The target is the GTP-dependent dephospho-CoA kinase of Hyperthermus butylicus, an enzyme of coenzyme A biosynthesis. The site is formed by two helices, one near each end of the chain, and their adjoining loops. The binder is a nanobody.

Target sequence: MYHLFHSRLCLPQGLRSLLAQRMPAAKLLPNDSAVAAYARHRRVVAVGDRVSETLIRHGVKPWVMVFDCVEARRDKTCPSIPEGYAILRTRNERSTVEPGAVEVIRKALRQGHTVVRVDGEEDLLALPALLYGDVGSVVLYGLPGKGVVAAAVNREAKLLAMRVLEFFEPC

Starting nanobody: QLQLVESGGGLVQAGGSMRLSCAASGFTISNAAGWHRQAPGKQRELVAKIIGDSTYYDDSVKGRFTISRDNTKNTVYLQMNSLKVEDTAVYYCAALPVGGGELRYYWGQGTQVTVSS

Predicted structure:
């Protein structure tokens, strides 16, 4: 298996529309109540400010949360960090997957009850979360205009995430 | 019903050329497709990919191999020139389809390329 993350990966323009499609066998969760109900009894990796905030507001504690909480957006809707969670920080530029960010995601997935604070944009880090997540966990991420996608981490999802990342460009 | 089929492989002398084809049936190849290869006892490795108008090549084949796409034939090609014995492998194409609402990734079954000295 060759090493995907020896350099920064950039999302090619032609690939973005393909990534707007949901993962195979993933559920689309239409509202906050559905998201909370789905997550309550599962090991969850939440990617994104909004989905993370929804879970915390409903008393659901994810295994890992990944969010950027950009203060410049004015509405400071940063998710509250539950007591006892570790906080890891990393940089991940817009439309990229940074090797350093991938390593932080892997550490968070191994230890659990961890927030990864991202300087930049966290959206594409759902791909490393699927690739390195434990089989049986779920990754929750937002799909703009459509809701929250719940993608089960299994062998097929890991292979797909790896293959999609192979289409990214070193940059 | 949905598949990628590679063709064009075979035996070729070192220094020779060969063109591989990868035709999709049952779906339309998107802007994203590529070629991988696996030599005996080795891991599968990326050879070339094409995304929109951008191409990428592994350093071992750069300048010798060319990937291209013909959307009217729903086919991706790999032109291989100045072939070396080290290029001997099973070559697999891969593509992400357009549409369907669900992210998918397809591999072909592979085509053998053997370069003799």
């Amino acid at each position: 298996m060759y090493h995907l993350f020896h350099s920064r990966l950039c999302l090619p323009q032609g690939l973005r529309s393909l990534l707007a499609q949901r993962m195979p066998a993933a559920k689309l969760l239409p509202n906050d109540s559905a998201v909370a109900a789905y997550a309550r009894h599962r090991r969850v990796v939440a990617v994104g400010d909004r989905v993370s905030e929804t879970l915390i507001r409903h008393g659901v504690k994810p295994w890992v949360m990944v969010f950027d909480c950009v203060e410049a957006r004015r509405d400071k809707t940063c998710p509250s960090i539950p007591e006892g969670y570790a906080i890891l920080r990393t940089r991940n530029e817009r439309s990229t997957v940074e090797p350093g960010a991938v390593e932080v995601i892997r550490k968070a997935l191994r230890q659990g009850h961890t927030v990864v604070r991202v300087d930049g944009e966290e959206d594409l880090l759902a791909l490393p979360a699927l690739l390195y997540g434990d089989v049986g966990s779920v990754v929750l991420y937002g799909l703009p205009g459509k809701g929250v996608v719940a993608a089960a981490v299994n062998r097929e999802a890991k292979l797909l995430a790896m293959r999609v990342l192979e289409f990214f460009e070193p940059c | 019903q949905l598949q990628l089929v590679e063709s064009g492989g075979g035996l070729v002398q070192a220094g020779g050329s060969m063109r591989l084809s990868c035709a999709a049936s049952g779906f339309t190849i998107s802007n994203a497709a590529g070629w991988h290869r696996q030599a005996p006892g080795k891991q599968r490795e990326l050879v070339a990919k094409i995304i929109g108008d951008s191409t990428y090549y592994d350093d071992s084949v750069k300048g010798r191999f060319t990937i291209s796409r013909d959307n009217t034939k729903n086919t991706v090609y790999l032109q291989m020139n100045s072939l070396k014995v080290e290029d001997t492998a099973v070559y697999y194409c891969a593509a992400l389809p357009v549409g369907g609402g669900e992210l998918r990734y397809y591999w072909g079954q592979g085509t053998q390329v053997t370069v003799s000295s």

Numbering is sequential along each chain and follows no antibody scheme. On the target, one helix carries G14, L15 and L18 and leads into the Q21–A25 loop; the other carries L160, R163, V164, E166 and F167. All structures and binding effects described here are computed, and however reasonable they look, none has been measured.

## Step 1: V98→R/G99→T/Y105→Q

In the binder's CDR3, V98 and G99 graze target L18 and Q21, respectively, while Y105 lies against target R163 and F167. The variant is probably less likely to bind, by the model, so the starting sequence remains the working design. R98 reaches target L18 and T99 hydrogen-bonds to Q21, but Q105 loses F167. The missing aromatic ring may outweigh those gains.

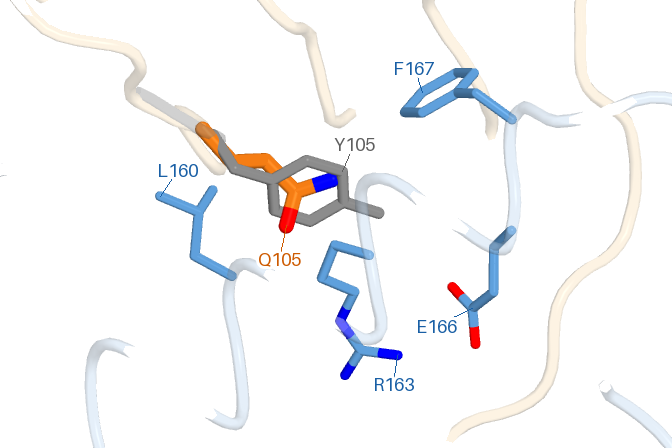
Y105→Q, with the old side chain gray, the new one orange, and target L160, R163, E166 and F167 blue. Only one of the repeated predictions is pictured each time, with dashes for its possible hydrogen bonds; the text goes by what most predictions agree on, which may be fewer bonds.

## Step 2: G99→T/G101→Y

Both CDR3 glycines lie by target Q21, which G99 brushes and G101 hydrogen-bonds through its backbone. Predicted binding is about the same, and the working design stands. Y101 pairs with the backbone of target R22 and rests on K146, but binder L103 leaves target L160 and V164. Gains and losses may cancel.

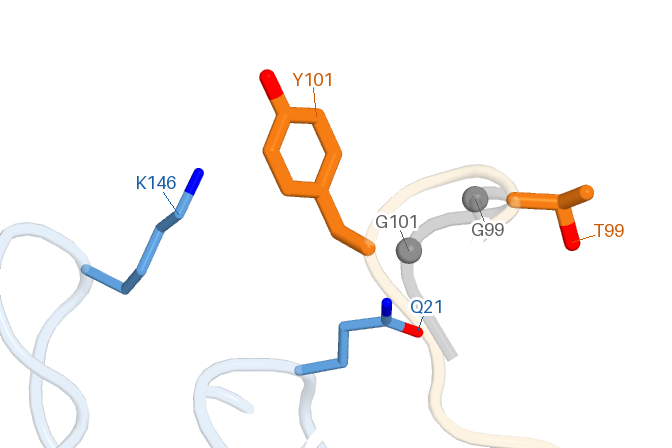
G101→Y and G99→T, with target Q21 and K146.

## Step 3: I51→W/E102→A

I51 in CDR2 contacts target P12 and F167, and E102 in CDR3 rests on target P24. The pair is expected to leave affinity much as it was and is not kept. W51 extends along target F168 to P170, and the A102 backbone bonds to target Q21. Binder S30 and K49 lose packing, however, which may offset the larger ring's reach.

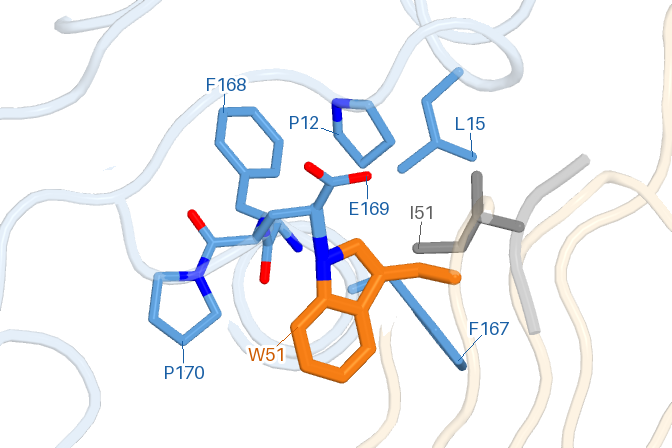
I51→W, with target P12, L15 and F167 to P170.

## Step 4: G99→I/Y105→F

In CDR3, G99 only skims target Q21, whereas Y105 contacts target R163 and F167. These substitutions are predicted to improve binding greatly, and both enter the working design.

I99 has no lasting target contact and F105 retains only R163, so their own contacts do not explain the gain. Elsewhere, binder I51, L96 and V98 pick up target L15, V164 and Q21, respectively. Replacing a flexible glycine may favor a useful loop shape, although this step cannot separate the two substitutions.

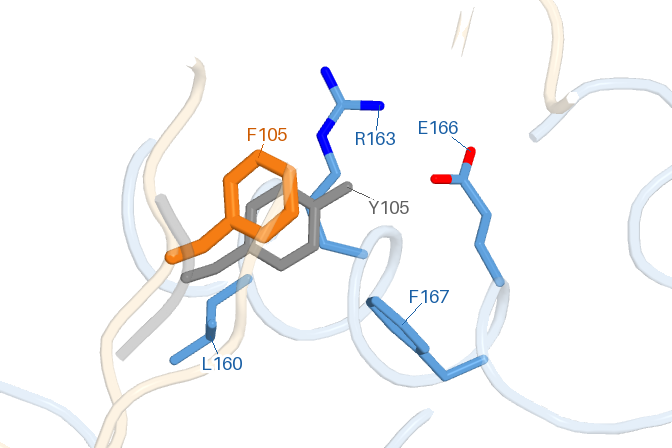
Y105→F, with target L160, R163, E166 and F167.

## Step 5: K49→W/V98→Y/L103→I

K49 in CDR2 hydrogen-bonds to the backbone of target E166 and F168 and leans on F167. In CDR3, V98 touches target Q21, and L103 pairs backbones with target R22. By the model, the variant is far less likely to bind, and it is discarded. It cannot be placed reliably on the target, so its contacts are unknown. Losing the lysine's hydrogen bonds is a plausible cause, but either CDR3 change could also spoil the fit.

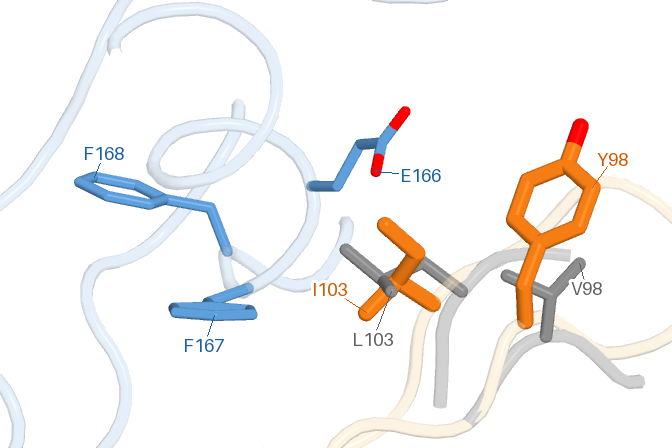
L103→I and V98→Y, with the old binder overlaid on the new pose and target E166, F167 and F168 drawn.

## Step 6: N31→D/I99→G

N31 in CDR1 hydrogen-bonds to the backbone of target G14, while I99 in CDR3 has no steady partner. The change is expected to reduce affinity sharply, and the working design keeps both residues. D31 loses the bond, as aspartate lacks the amide donor, and G99 merely brushes target Q21. Binder I51 and L96 also give up the contacts gained in step 4. This fits a loop-shaping role for I99, though D31 may share the blame.

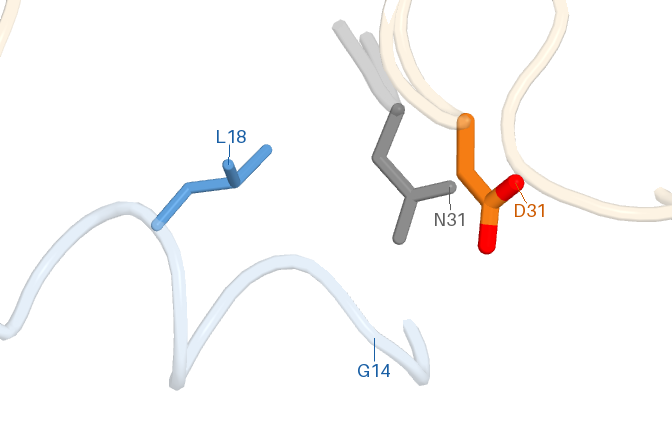
N31→D, with target G14 and L18.

## Step 7: K49→R/I51→V/G101→Q

In CDR2, K49 bonds to the backbone of target E166 and F168, and I51 covers target P12, G14, L15 and F167. G101 in CDR3 pairs with the backbone of target R22. Predicted binding hardly moves, and nothing is carried forward. V51 and Q101 preserve the old contacts. R49 still donates to the target backbone and adds a salt bridge to E169, perhaps balanced by the loss of one between binder E102 and target R22.

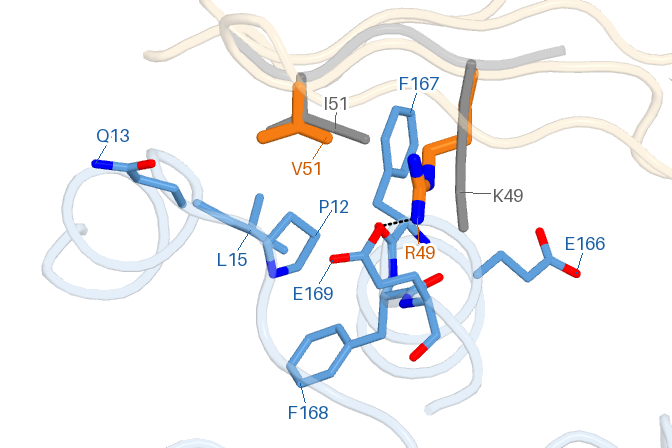
I51→V and K49→R, with target P12, Q13, L15 and E166 to E169.

## Step 8: V98→T/R104→H

CDR3 residues V98 and R104 rest on target Q21 and P24, respectively. The model finds the variant about as likely to bind as the working design, which is retained. T98 and H104 keep the same partners, suggesting that these contacts tolerate some change in polarity and charge.

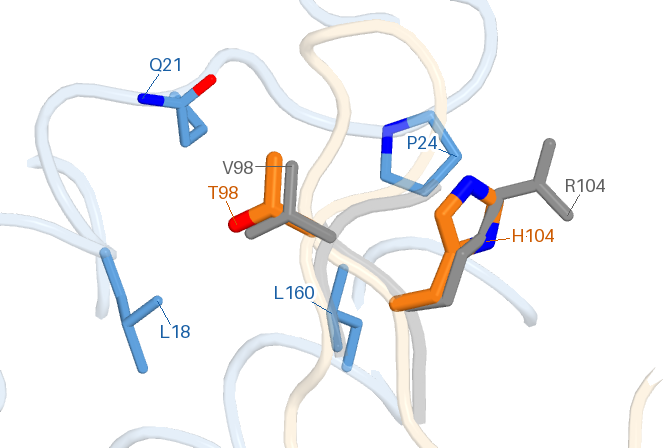
V98→T and R104→H, with target L18, Q21, P24 and L160.

## Step 9: A32→V/L96→F

A32 in CDR1 touches target F167, and L96 in CDR3 touches target V164 and F167. Enlarging both is expected to enhance affinity, and the variant becomes the working design.

V32 now also reaches target L15 and L18, while F96 spans target L18, L160, R163, V164 and F167. Each therefore contacts both helices. The likely benefit is fuller burial of the largely hydrophobic surface between them.

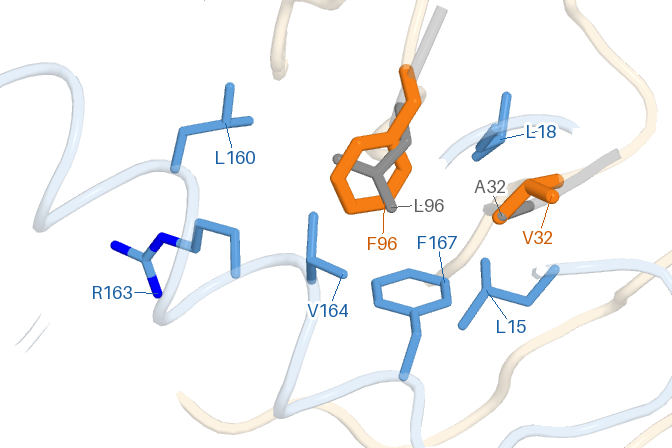
L96→F and A32→V, with target L15, L18, L160, R163, V164 and F167.

## Step 10: G52→D/Y56→S/R104→H

In CDR2, G52 has no steady contact and Y56 lies on target E169. R104 in CDR3 touches target P24 and now forms a salt bridge with E156. Together the substitutions are predicted to improve binding slightly, and all are kept. D52 and S56 only graze the target, and H104 holds P24 without the salt bridge. The benefit may be indirect, since hydrogen bonds appear from binder N31 and H36 to target G14 and E166, respectively.

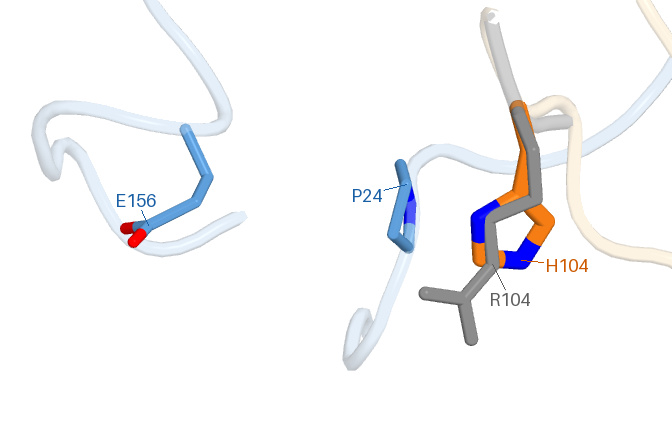
R104→H, with target P24 and E156.

## Step 11: D52→G/F105→Y

D52 in CDR2 skims target G14, and F105 in CDR3 lies against target R163. Restoring the starting residues has little effect on expected affinity, so the working design is unchanged. Y105 regains target F167, G52 has no steady contact, and the hydrogen bonds of binder N31 and H36 lapse. Either ring seems acceptable at 105, which hints that I99 mattered more in step 4.

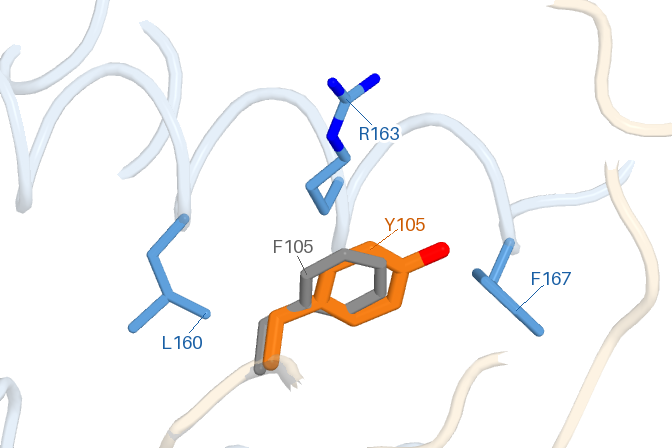
F105→Y, with target L160, R163 and F167.

## Step 12: S30→I/E102→M

S30 in CDR1 brushes target L18. E102 in CDR3 contacts target R22 and P24 and bonds to the backbone of A25. The pair is predicted neither to improve nor to impair binding and is set aside. I30 still only brushes L18, and M102 keeps R22 alone, so the glutamate's other contacts appear dispensable.

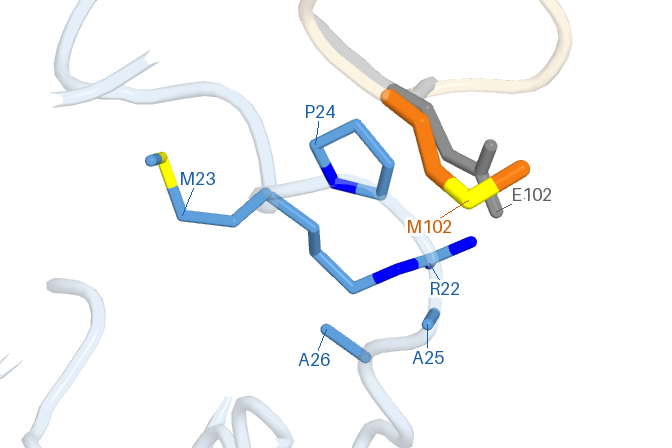
E102→M, with target R22 to A26.

## Step 13: I51→K/E102→Y

Binder I51 sits against target P12, G14 and F167, and binder E102 lies along the target's R22–A25 loop. Expected affinity stays level, and neither substitution is adopted. K51 trades target G14 and F167 for a salt bridge with E169, while Y102 hydrogen-bonds to target R22 and the A26 backbone. New polar contacts may compensate for lost packing.

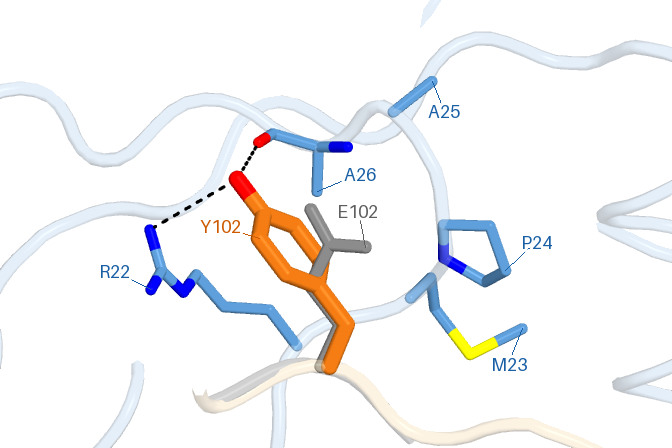
E102→Y, with target R22 to A26.

## Step 14: F96→L/H104→R

In CDR3, F96 bridges the two target helices and H104 rests on target P24. This double reversion is predicted to impair binding and is dropped. R104 still touches P24, but L96 retains only target F167. The smaller side chain at 96 is the likelier cause, particularly as exchanging arginine and histidine accompanied no clear change in step 8.

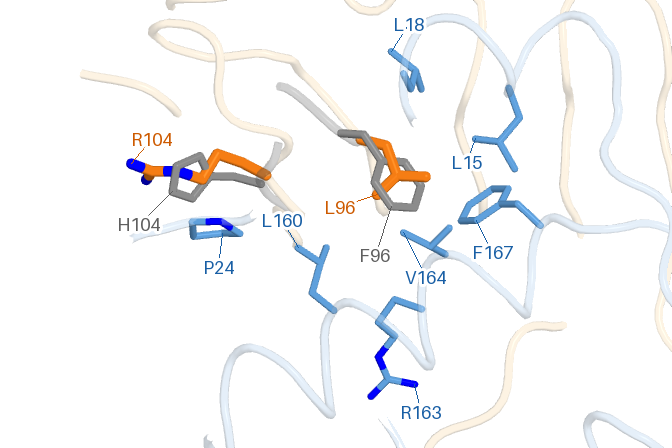
F96→L and H104→R, with target L18, P24, L160, R163, V164 and F167.

## Step 15: N31→K/F96→L/H104→Y

Binder N31 bonds to the backbone of target G14, F96 lies between the target helices, and H104 contacts target P24. The resulting nanobody is less likely to bind, by the model, and the working design stays. K31 has no stable partner, Y104 keeps P24, and L96 reaches only target L18 and F167. The substitution shared with step 14 again points to the lost phenyl ring, although it is not tested alone.

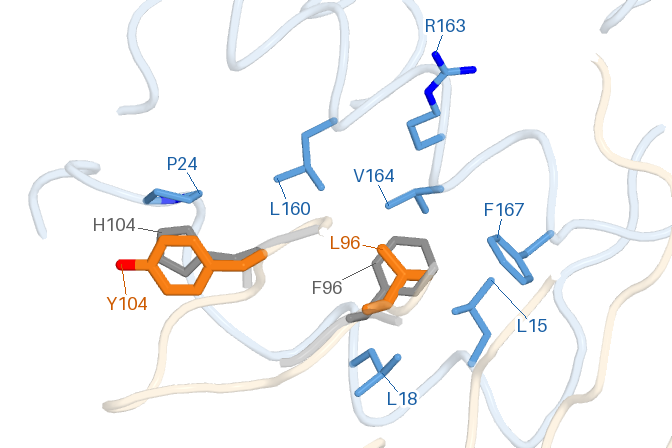
F96→L and H104→Y, with target L18, P24, L160, R163, V164 and F167.

## Step 16: S30→D/N31→K

In CDR1, S30 grazes target L18 and N31 bonds to the backbone of target G14. No appreciable change in binding is predicted, and the pair is not retained. D30 makes no steady contact, but K31 leans on G14 and binder D52 takes over the backbone bond. Lysine is thus an unlikely main cause of the decline in step 15.

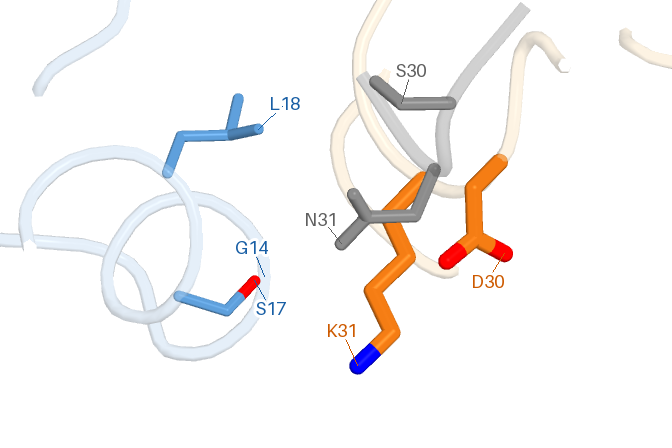
N31→K and S30→D, with target G14, S17 and L18.

## Step 17: S30→D/G100→R

S30 in CDR1 lightly touches target L18, and G100 in CDR3 hydrogen-bonds to target R22 through its own backbone. Affinity is expected to remain similar, leaving the working design in place. Both contacts persist, probably because neither relies much on the side chain.

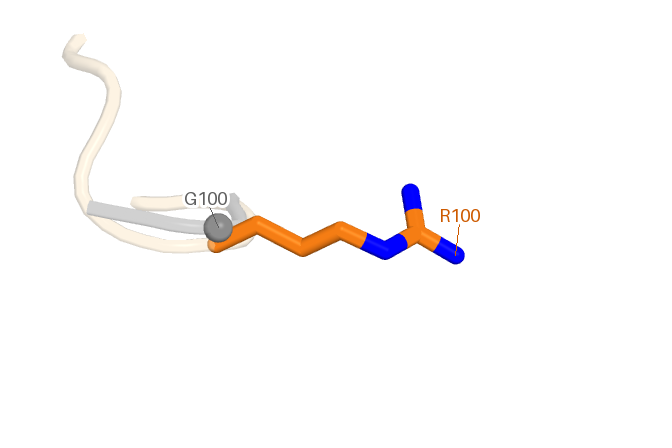
G100→R, with no target residue near enough to be drawn.

## Step 18: V32→W/G100→Q

V32 in CDR1 contacts target L15, L18 and F167, while the backbone of binder G100 bonds to target R22. By the model, binding is about equally likely, and the variant is not taken up. W32 loses target F167 but adds S17 and a bond to the G14 backbone; Q100 only skims R22. The extra bulk seems to shift contact toward one helix without net benefit.

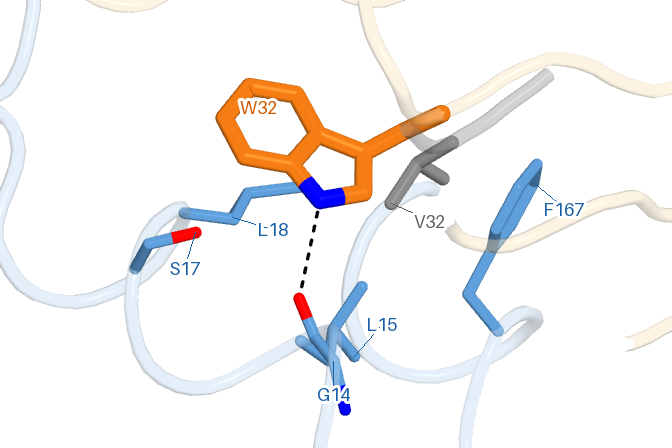
V32→W, with target G14, L15, S17, L18 and F167.

## The final design and what the target favors

The best design is the one reached in step 10, which carries A32→V/G52→D/Y56→S/L96→F/G99→I/R104→H/Y105→F. By the model, it is far more likely to bind than the starting nanobody, and its interface is predicted with confidence.

Final nanobody: QLQLVESGGGLVQAGGSMRLSCAASGFTISNVAGWHRQAPGKQRELVAKIIDDSTSYDDSVKGRFTISRDNTKNTVYLQMNSLKVEDTAVYYCAAFPVIGGELHFYWGQGTQVTVSS

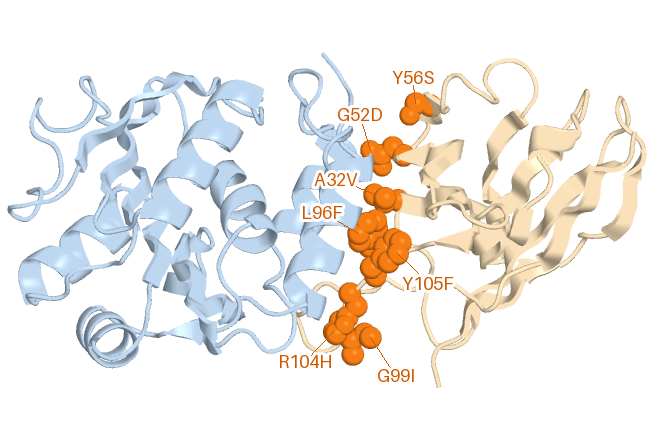
The final complex, with the target pale blue, the binder pale orange, and side chains that differ from the start as orange spheres.

The predictions favor hydrophobic filling between the target's helices, around L18, V164 and F167. Phenylalanine at binder position 96 is the best-supported choice, with valine at 32 and isoleucine at 51 alongside. They also favor an aromatic ring at 105, which joins framework W107 against target R163, and isoleucine at 99, which may act by shaping CDR3.

Around this core, hydrogen bonds hold the target's backbone. Lysine or arginine at binder position 49 suits the helix end near target F167, and the backbone of binder residues 100, 101 and 103 engages target R22. Side chains at binder positions 30 and 100 to 102 vary with little predicted effect.

The changes to avoid are those that accompany predicted losses: leucine in place of phenylalanine at 96, glycine at 99 together with aspartate at 31, the combination K49→W/V98→Y/L103→I, and probably glutamine at 105. Because every substitution was made alongside others, the role of each remains an inference.